# Side-chain edits in a minibinder against the LTE1 Ras-GEF domain

A tyrosine within reach of all three binder helices marks this site on the Ras-GEF domain of LTE1, a guanine nucleotide exchange factor from Candida glabrata.

Target sequence: ESKDVAQQFTLIEREILSEIDWKDLLDIKLLYKGPNLTSWLQLLIQNQEFTGIDLAVARFNLTVDWAISEIVLTTDLKMRRNTIERFIHVAEHCRKLQNFNTMMQIILALNSVVVQKFTEAWRLIEPGDMLLWEDLRKIPALDWNYHALRTMMKTVDPLKGCIPFIVVYLSDLTINSEKNTWIVEKRVVNYSKFSTCVQIVKNFIQKVQWSSFYDIIPIQELLSKCIYISSLSQDEIEHLTA

Starting binder, 64 residues: SSEDEVKLASAFMRLMKAIRKAKKDPSAKKERDEALEEFKKQTKKNGGPDSRGLYEEFKEFLRS

A model of the two together, with the target as the first chain:
Amino acid sequence: ESKDVAQQFTLIEREILSEIDWKDLLDIKLLYKGPNLTSWLQLLIQNQEFTGIDLAVARFNLTVDWAISEIVLTTDLKMRRNTIERFIHVAEHCRKLQNFNTMMQIILALNSVVVQKFTEAWRLIEPGDMLLWEDLRKIPALDWNYHALRTMMKTVDPLKGCIPFIVVYLSDLTINSEKNTWIVEKRVVNYSKFSTCVQIVKNFIQKVQWSSFYDIIPIQELLSKCIYISSLSQDEIEHLTA
Amino acid sequence: SSEDEVKLASAFMRLMKAIRKAKKDPSAKKERDEALEEFKKQTKKNGGPDSRGLYEEFKEFLRS
């Protein structure tokens, strides 16, 4: 069921985001996107020094590509329509769970140029599911700076759990990091830069701590499938959709 | 198999927990290393992260 899938992804997100330390957020690095990476678990296997941020970003990108890949690979028109509908349902359940990270991964996949080009499949979507999709797609489309999503995250009920949308926080930290460290070089520190950084980090960590309130029962076989998702490469997607 | 899938999920969850514990308490590094070796063993036995996933039941759900 779509609810069970959303719940298993939420458990995975909790485990990954709980790995992120506030110190990792202070040392934001650009994500290095290696060639032919089709599994986010390679970071764990390679014995490399990695941050929880590296893992979270790798999982985020792979899940988007996974959803695209499943739709691309499903060539039968009715089955492709069904696949799109199942992803709409999973995204809606993520929204209800306040799992904004997985919700956005699926919305981004469904909004991709690749998926949007399957116009015959989209035309066959059940009207009720299309209404759900129209509501979901408004969340990122309503403003450039994710205003609607930021508002949703500000108003969450902590007791229902929360997986915050990490991209917003990484963007805010990156923008803040570009501010001058000194008002007067080496004599007067820019307190606003440090204060803003602390607020961003504190807000993120607090929301991740609320993930401990999720009351989700693991379904081990399904959890394994959700952990070990994979995707087509970018070249394979381009080839199959040319 | 479902038994293999349960072991895969358990290995991942154990590893993530052990990584977090070792960051807070260096004495837990041995447990983290043991969990990492078990994770590598289980993922390699079942195709690992270098293969496409174990999708057959998942595809049935997605396509139904």

That tyrosine is target Tyr228. Binder helix 1 runs from target Glu221 across Leu223 and Leu44 to the acidic Glu15 and Glu19. Helix 2 covers target Leu41 and Ile45, and helix 3 lies against target Trp66, Lys225 and Val5.

All structures and binding outcomes here are computed, not measured. Each design is made from and compared with the parent, the best design so far, which is initially the starting binder.

## 1. V6S/M16L/F61Y

Binder Val6 rests on target Gln220, Met16 on target Glu19 and Leu55, and Phe61 on target Glu1, Ser2, Val5 and Arg86. Modeled together, V6S/M16L/F61Y appears to impair binding severely. No reliable pose emerges, and the three edits cannot be judged separately.

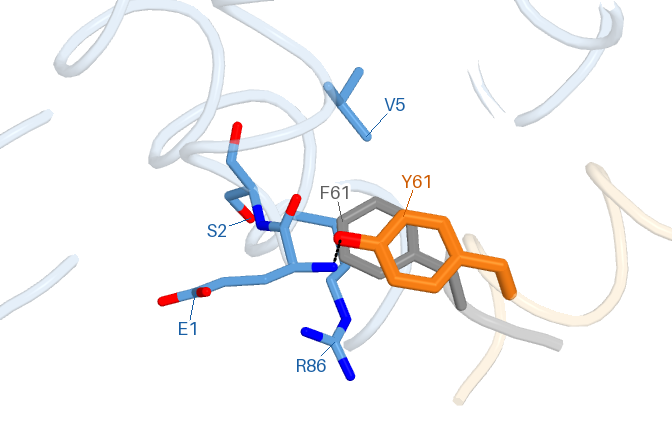
F61Y is shown with the old side chain in gray, the new one in orange, and target Glu1, Ser2, Val5 and Arg86 in blue. The close-ups each come from a single predicted structure, whose polar contacts are dashed; the discussion ignores those that don't recur across predictions.

## 2. Y55P/F58L/F61Y

Besides Phe61, this design changes binder Tyr55, which grazes target Tyr228, and Phe58, which contacts target Val5, Trp66, Lys225 and Cys226. The predicted interface is far worse than the parent's. The binder's placement becomes uncertain, possibly because proline, lacking a backbone amide hydrogen, disrupts helix 3.

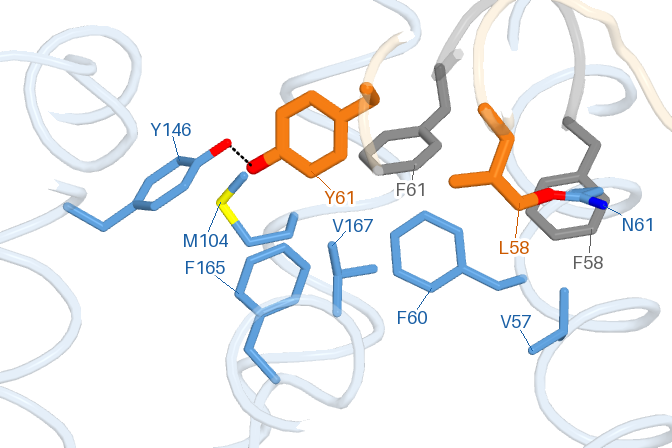
F58L and F61Y are shown near target Phe60, Tyr146 and Phe165, with the parent overlaid on the new pose.

## 3. Y55W

Binder Tyr55, in marginal contact with target Tyr228, becomes tryptophan. The Y55W variant is predicted to bind about as well as the parent and is not kept. Trp55 lies against Tyr228 and hydrogen bonds to the target backbone there and at Lys225. Lost contacts from binder Glu5, Lys40 and Thr43 may offset these gains.

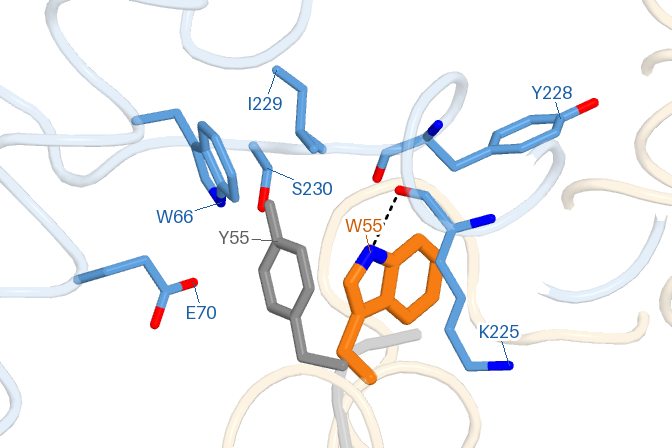
Y55W is shown with target Trp66, Lys225 and Tyr228.

## 4. K40I/Y55T

Binder Lys40 leans on target Ile45, while Tyr55 brushes target Tyr228. When K40I/Y55T is modeled, binding appears to weaken greatly, and no dependable pose remains. Both replacements branch at the beta carbon, which may destabilize their helices.

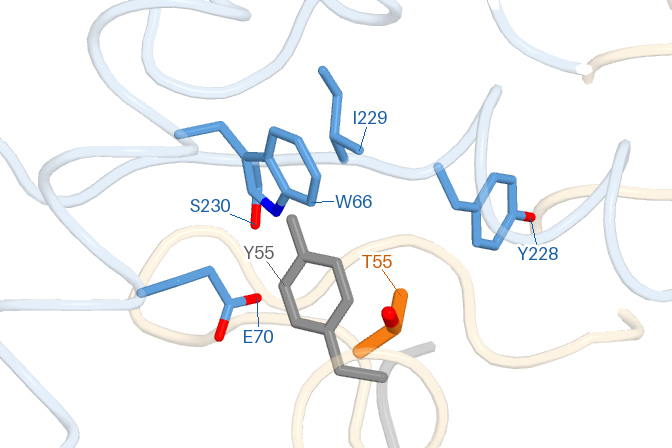
Y55T is shown with target Trp66, Glu70 and Tyr228.

## 5. E5S/Y55P

Y55P returns alongside an edit to binder Glu5, which touches target Glu221, forms a backbone hydrogen bond with Ser224 and pairs with Lys225. The computed interface is much poorer than the parent's, with no well-defined pose. Serine cannot keep the salt bridge and proline may distort helix 3, so either could contribute.

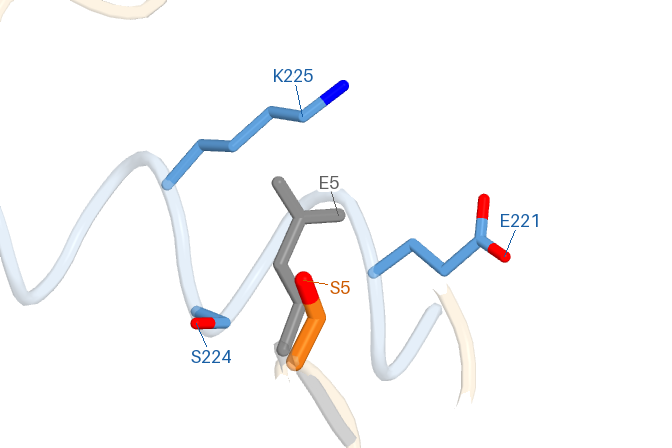
E5S is shown with target Glu221, Ser224 and Lys225.

## 6. K40Y

Only binder Lys40, beside target Ile45, changes here. The K40Y variant is expected to bind far worse, and it cannot be placed reliably. The loss belongs to this edit, although lysine's modest contact does not explain its size.

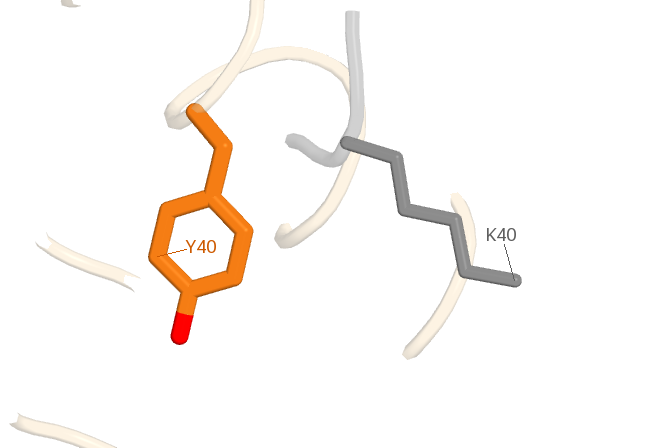
K40Y is shown with the parent overlaid on the new pose and no target residue near enough to draw.

## 7. K23I/F58T

Binder Lys23 forms a salt bridge with target Glu19, and Phe58 occupies the patch around target Trp66. In the model, K23I/F58T appears to damage binding heavily. The pose is unresolved, plausibly because a charge pair and a large nonpolar side chain disappear together.

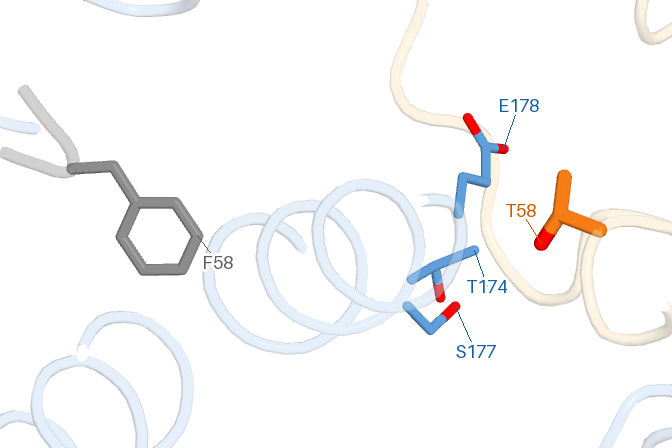
F58T is shown near target Thr174, Ser177 and Glu178, with the parent overlaid on the new pose.

## 8. S10E/F12L/Y55Q

Binder Phe12 sits among target Trp40, Leu41, Leu44 and Ile227, whereas Ser10 and Tyr55 only skim target Gln220 and Tyr228, respectively. The predicted interface falls far below the parent's, with no trustworthy pose. Removing the ring from that hydrophobic cluster is a plausible cause, but F12L is not tested alone.

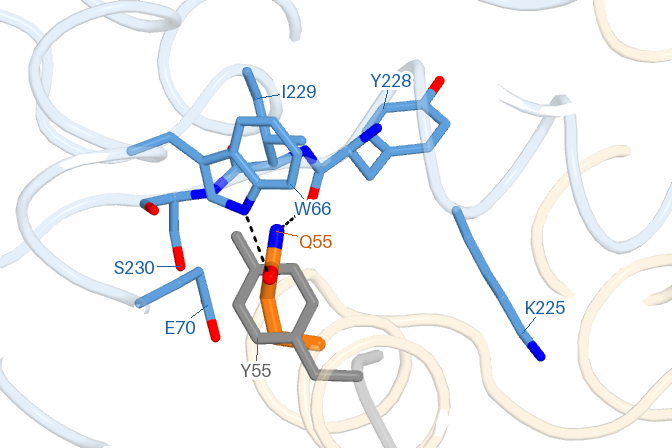
Y55Q is shown with target Trp66, Glu70 and Tyr228.

## 9. E5H

Histidine replaces binder Glu5, the salt-bridge partner of target Lys225. The E5H variant is predicted to bind about equally well, and the parent stays. His5 contacts target Glu221, Ser224 and Lys225 and adds a hydrogen bond to Ser224. This suggests that other contacts can stand in for the salt bridge.

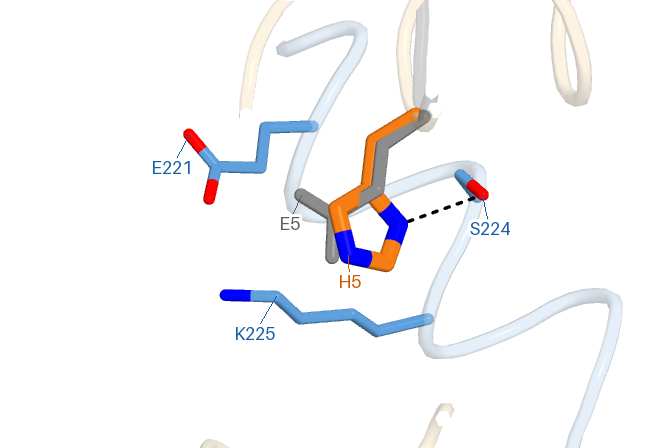
E5H is shown with target Glu221, Ser224 and Lys225.

## 10. R20H/K40L/R63H

Binder Arg20 pairs with target Glu15, Lys40 meets target Ile45, and Arg63 contacts target Thr74, Met79 and Asn82. The modeled combination appears to impair binding sharply and yields no credible pose. Removing three positive charges may matter, particularly the one facing Glu15.

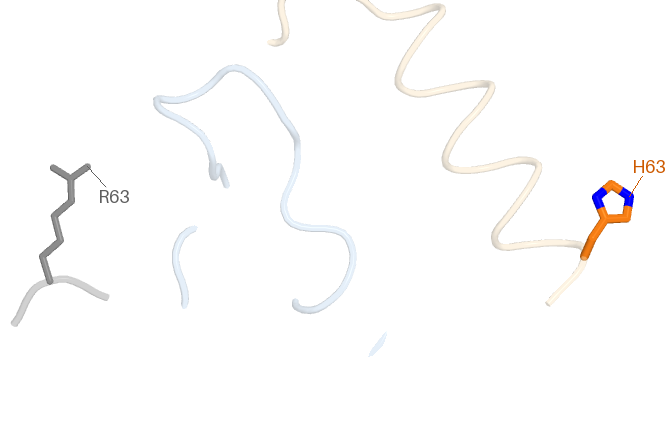
R63H is shown with the parent overlaid on the new pose and no target residue within drawing range.

## 11. A9P/I19M/P49A

Binder Ala9 lies against target Leu223 and Ser224, Ile19 touches target Glu19, and Pro49 makes a backbone hydrogen bond to target Ser39. The computed interface is far worse than the parent's, and the pose is indeterminate. Proline may kink helix 1 where it meets the target, though the other edits could also contribute.

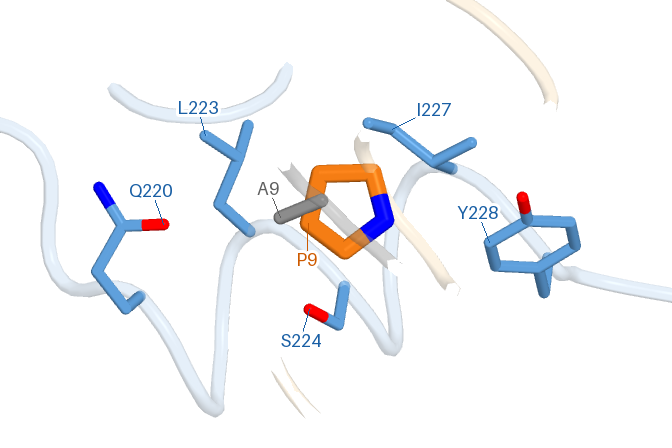
A9P is shown with target Gln220, Leu223 and Ser224.

## 12. L8F/N46L

Binder Leu8 touches target Tyr228, while Asn46 has no consistent target contact. The L8F/N46L variant is predicted to bind far better and becomes the parent.

Phe8 reaches target Leu41, Ser224, Ile227 and Tyr228. Leu46 also settles against Tyr228, and both it and binder Gly48 make backbone hydrogen bonds to that residue. Enclosing the tyrosine in nonpolar side chains while supplying polar partners probably explains the gain, though neither edit can be credited alone.

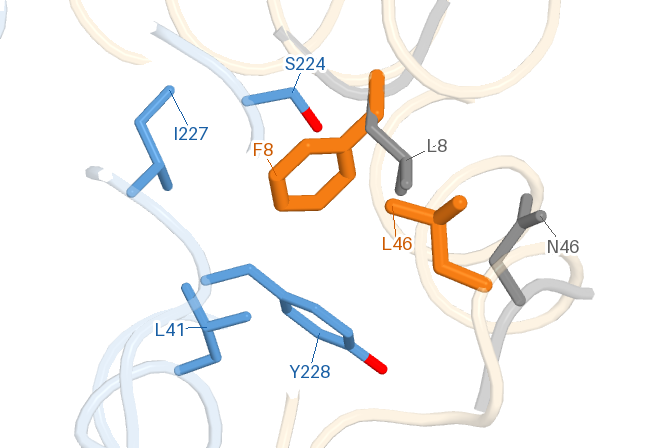
L8F and N46L are shown with target Leu41, Ser224, Ile227 and Tyr228.

## 13. I19R/Y55R/F61Y

In the new parent, binder Ile19 touches target Glu19, Tyr55 touches target Lys225, and Phe61 contacts target Glu1, Ser2, Val5 and Arg86. As modeled, I19R/Y55R/F61Y appears to enhance binding, and all three edits are carried forward.

Arg19 forms a salt bridge with target Glu19 and rests on Phe50. Arg55 pairs with target Glu70, touches Leu73 and hydrogen bonds to Ser230. Tyr61 lies on target Val5 and Leu222. Matching two acidic residues with arginines is a reasonable explanation, but the contributions are not separated.

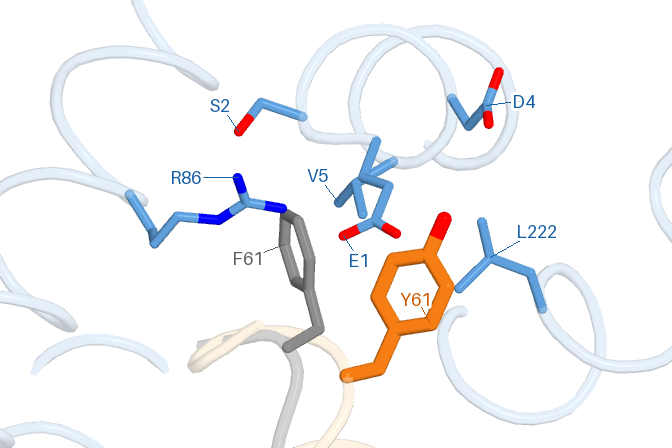
F61Y is shown with target Asp4, Val5, Arg86 and Leu222.

## 14. F39W/S51T

Binder Phe39 covers target Leu44 and Ile45, and Ser51 lightly brushes target Tyr228 and Ser230. The predicted interface is worse than the parent's, so both edits are dropped. Trp39 adds target Leu41, while Thr51 contacts Tyr228 and hydrogen bonds to Ser230. However, binder Phe12 loses target Glu15 and Trp40, suggesting that the added bulk disturbs nearby packing.

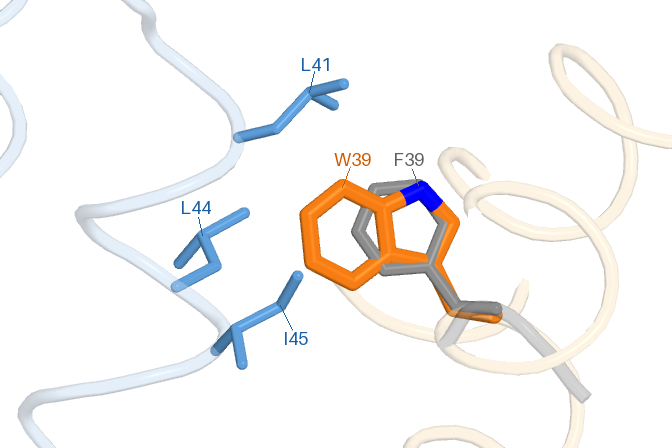
F39W is shown with target Leu41, Leu44 and Ile45.

## 15. R19M/R55Y

Binder Arg19 and Arg55 pair with target Glu19 and Glu70, respectively. The R19M/R55Y variant probably binds worse, according to the prediction, and the arginines stay. Met19 touches target Glu19, Leu44 and Phe50, while Tyr55 contacts target Trp66 and Glu70 and hydrogen bonds to Ser230 and Ser231. These contacts may not make up for the lost salt bridges.

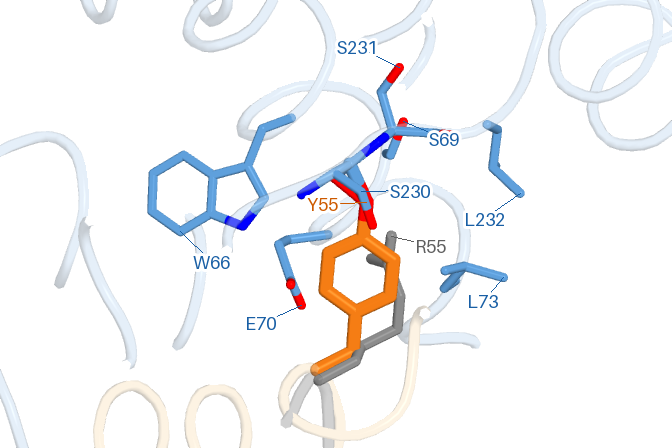
R55Y is shown with target Trp66, Glu70, Ser230 and Ser231.

## 16. F58L

Binder Phe58 contacts target Val5, Trp66, Lys225, Cys226 and Ile229. Modeled alone, F58L appears to strengthen binding and is kept.

Leu58 retains only Trp66, Lys225 and Cys226, but binder Glu57 now lies against target Lys225, and binder Lys59 hydrogen bonds to target Thr74. The smaller side chain may let helix 3 seat better. The loss in design 2, which also contains F58L, therefore probably reflects its other edits or its different parent.

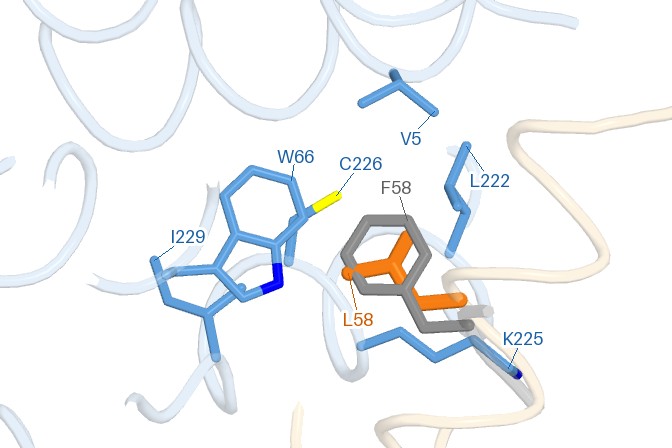
F58L is shown with target Val5, Trp66, Lys225 and Cys226.

## 17. E5N/P49T/D50Q

Binder Glu5 pairs with target Lys225, Pro49 contacts target Ser39, Leu41, Gln42 and Ile45, and Asp50 hydrogen bonds to Gln42. The computed interface is worse than that of the parent, which is retained.

Asn5 hydrogen bonds to target Ser224 but lacks the salt bridge. Thr49 and Gln50 make no lasting contact, and the pose shifts. Since design 9 tolerates losing that salt bridge, release of the loop seems the likelier cause.

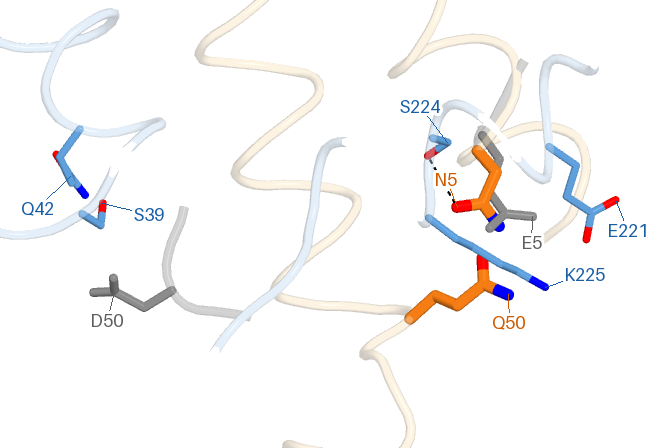
E5N and D50Q are shown with target Ser39, Gln42, Ser224 and Lys225.

## The resulting binder

Design 16 is the best overall, carrying L8F/I19R/N46L/Y55R/F58L/F61Y. It is predicted to bind far better than the starting binder, in a confidently modeled pose.

Final sequence: SSEDEVKFASAFMRLMKARRKAKKDPSAKKERDEALEEFKKQTKKLGGPDSRGLREELKEYLRS

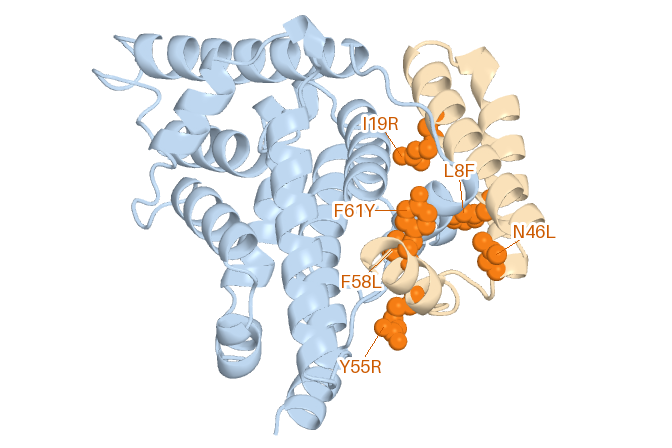
The whole final complex is shown with the target in pale blue, the binder in pale orange and the side chains that differ from the start as orange spheres.

## What this target wants from a binder

The predictions favor nonpolar side chains around target Tyr228, supplied jointly by binder Phe8 and Leu46, with backbone hydrogen bonds nearby. They also favor keeping binder Phe12 and Phe39 against target Leu44, and Pro49 and Asp50 beside target Gln42. In helix 3 of the final binder, leucine at position 58 suits the target's Trp66 patch better than phenylalanine, and an aromatic ring at 61 covers target Val5.

Around this core, the favored designs place positive charges opposite acidic residues. Binder Arg19 and Lys23 meet target Glu19, Arg20 meets target Glu15, and Arg55 and Lys59 meet target Glu70.

The predictions argue against replacing binder Lys40 with tyrosine and, less directly, with isoleucine or leucine. Combined edits also suggest avoiding prolines within helices, a smaller residue at 12, a bulkier one at 39 and threonine at 58. Extra contacts at an edited position do not by themselves improve predicted binding, since contacts elsewhere can be lost in exchange.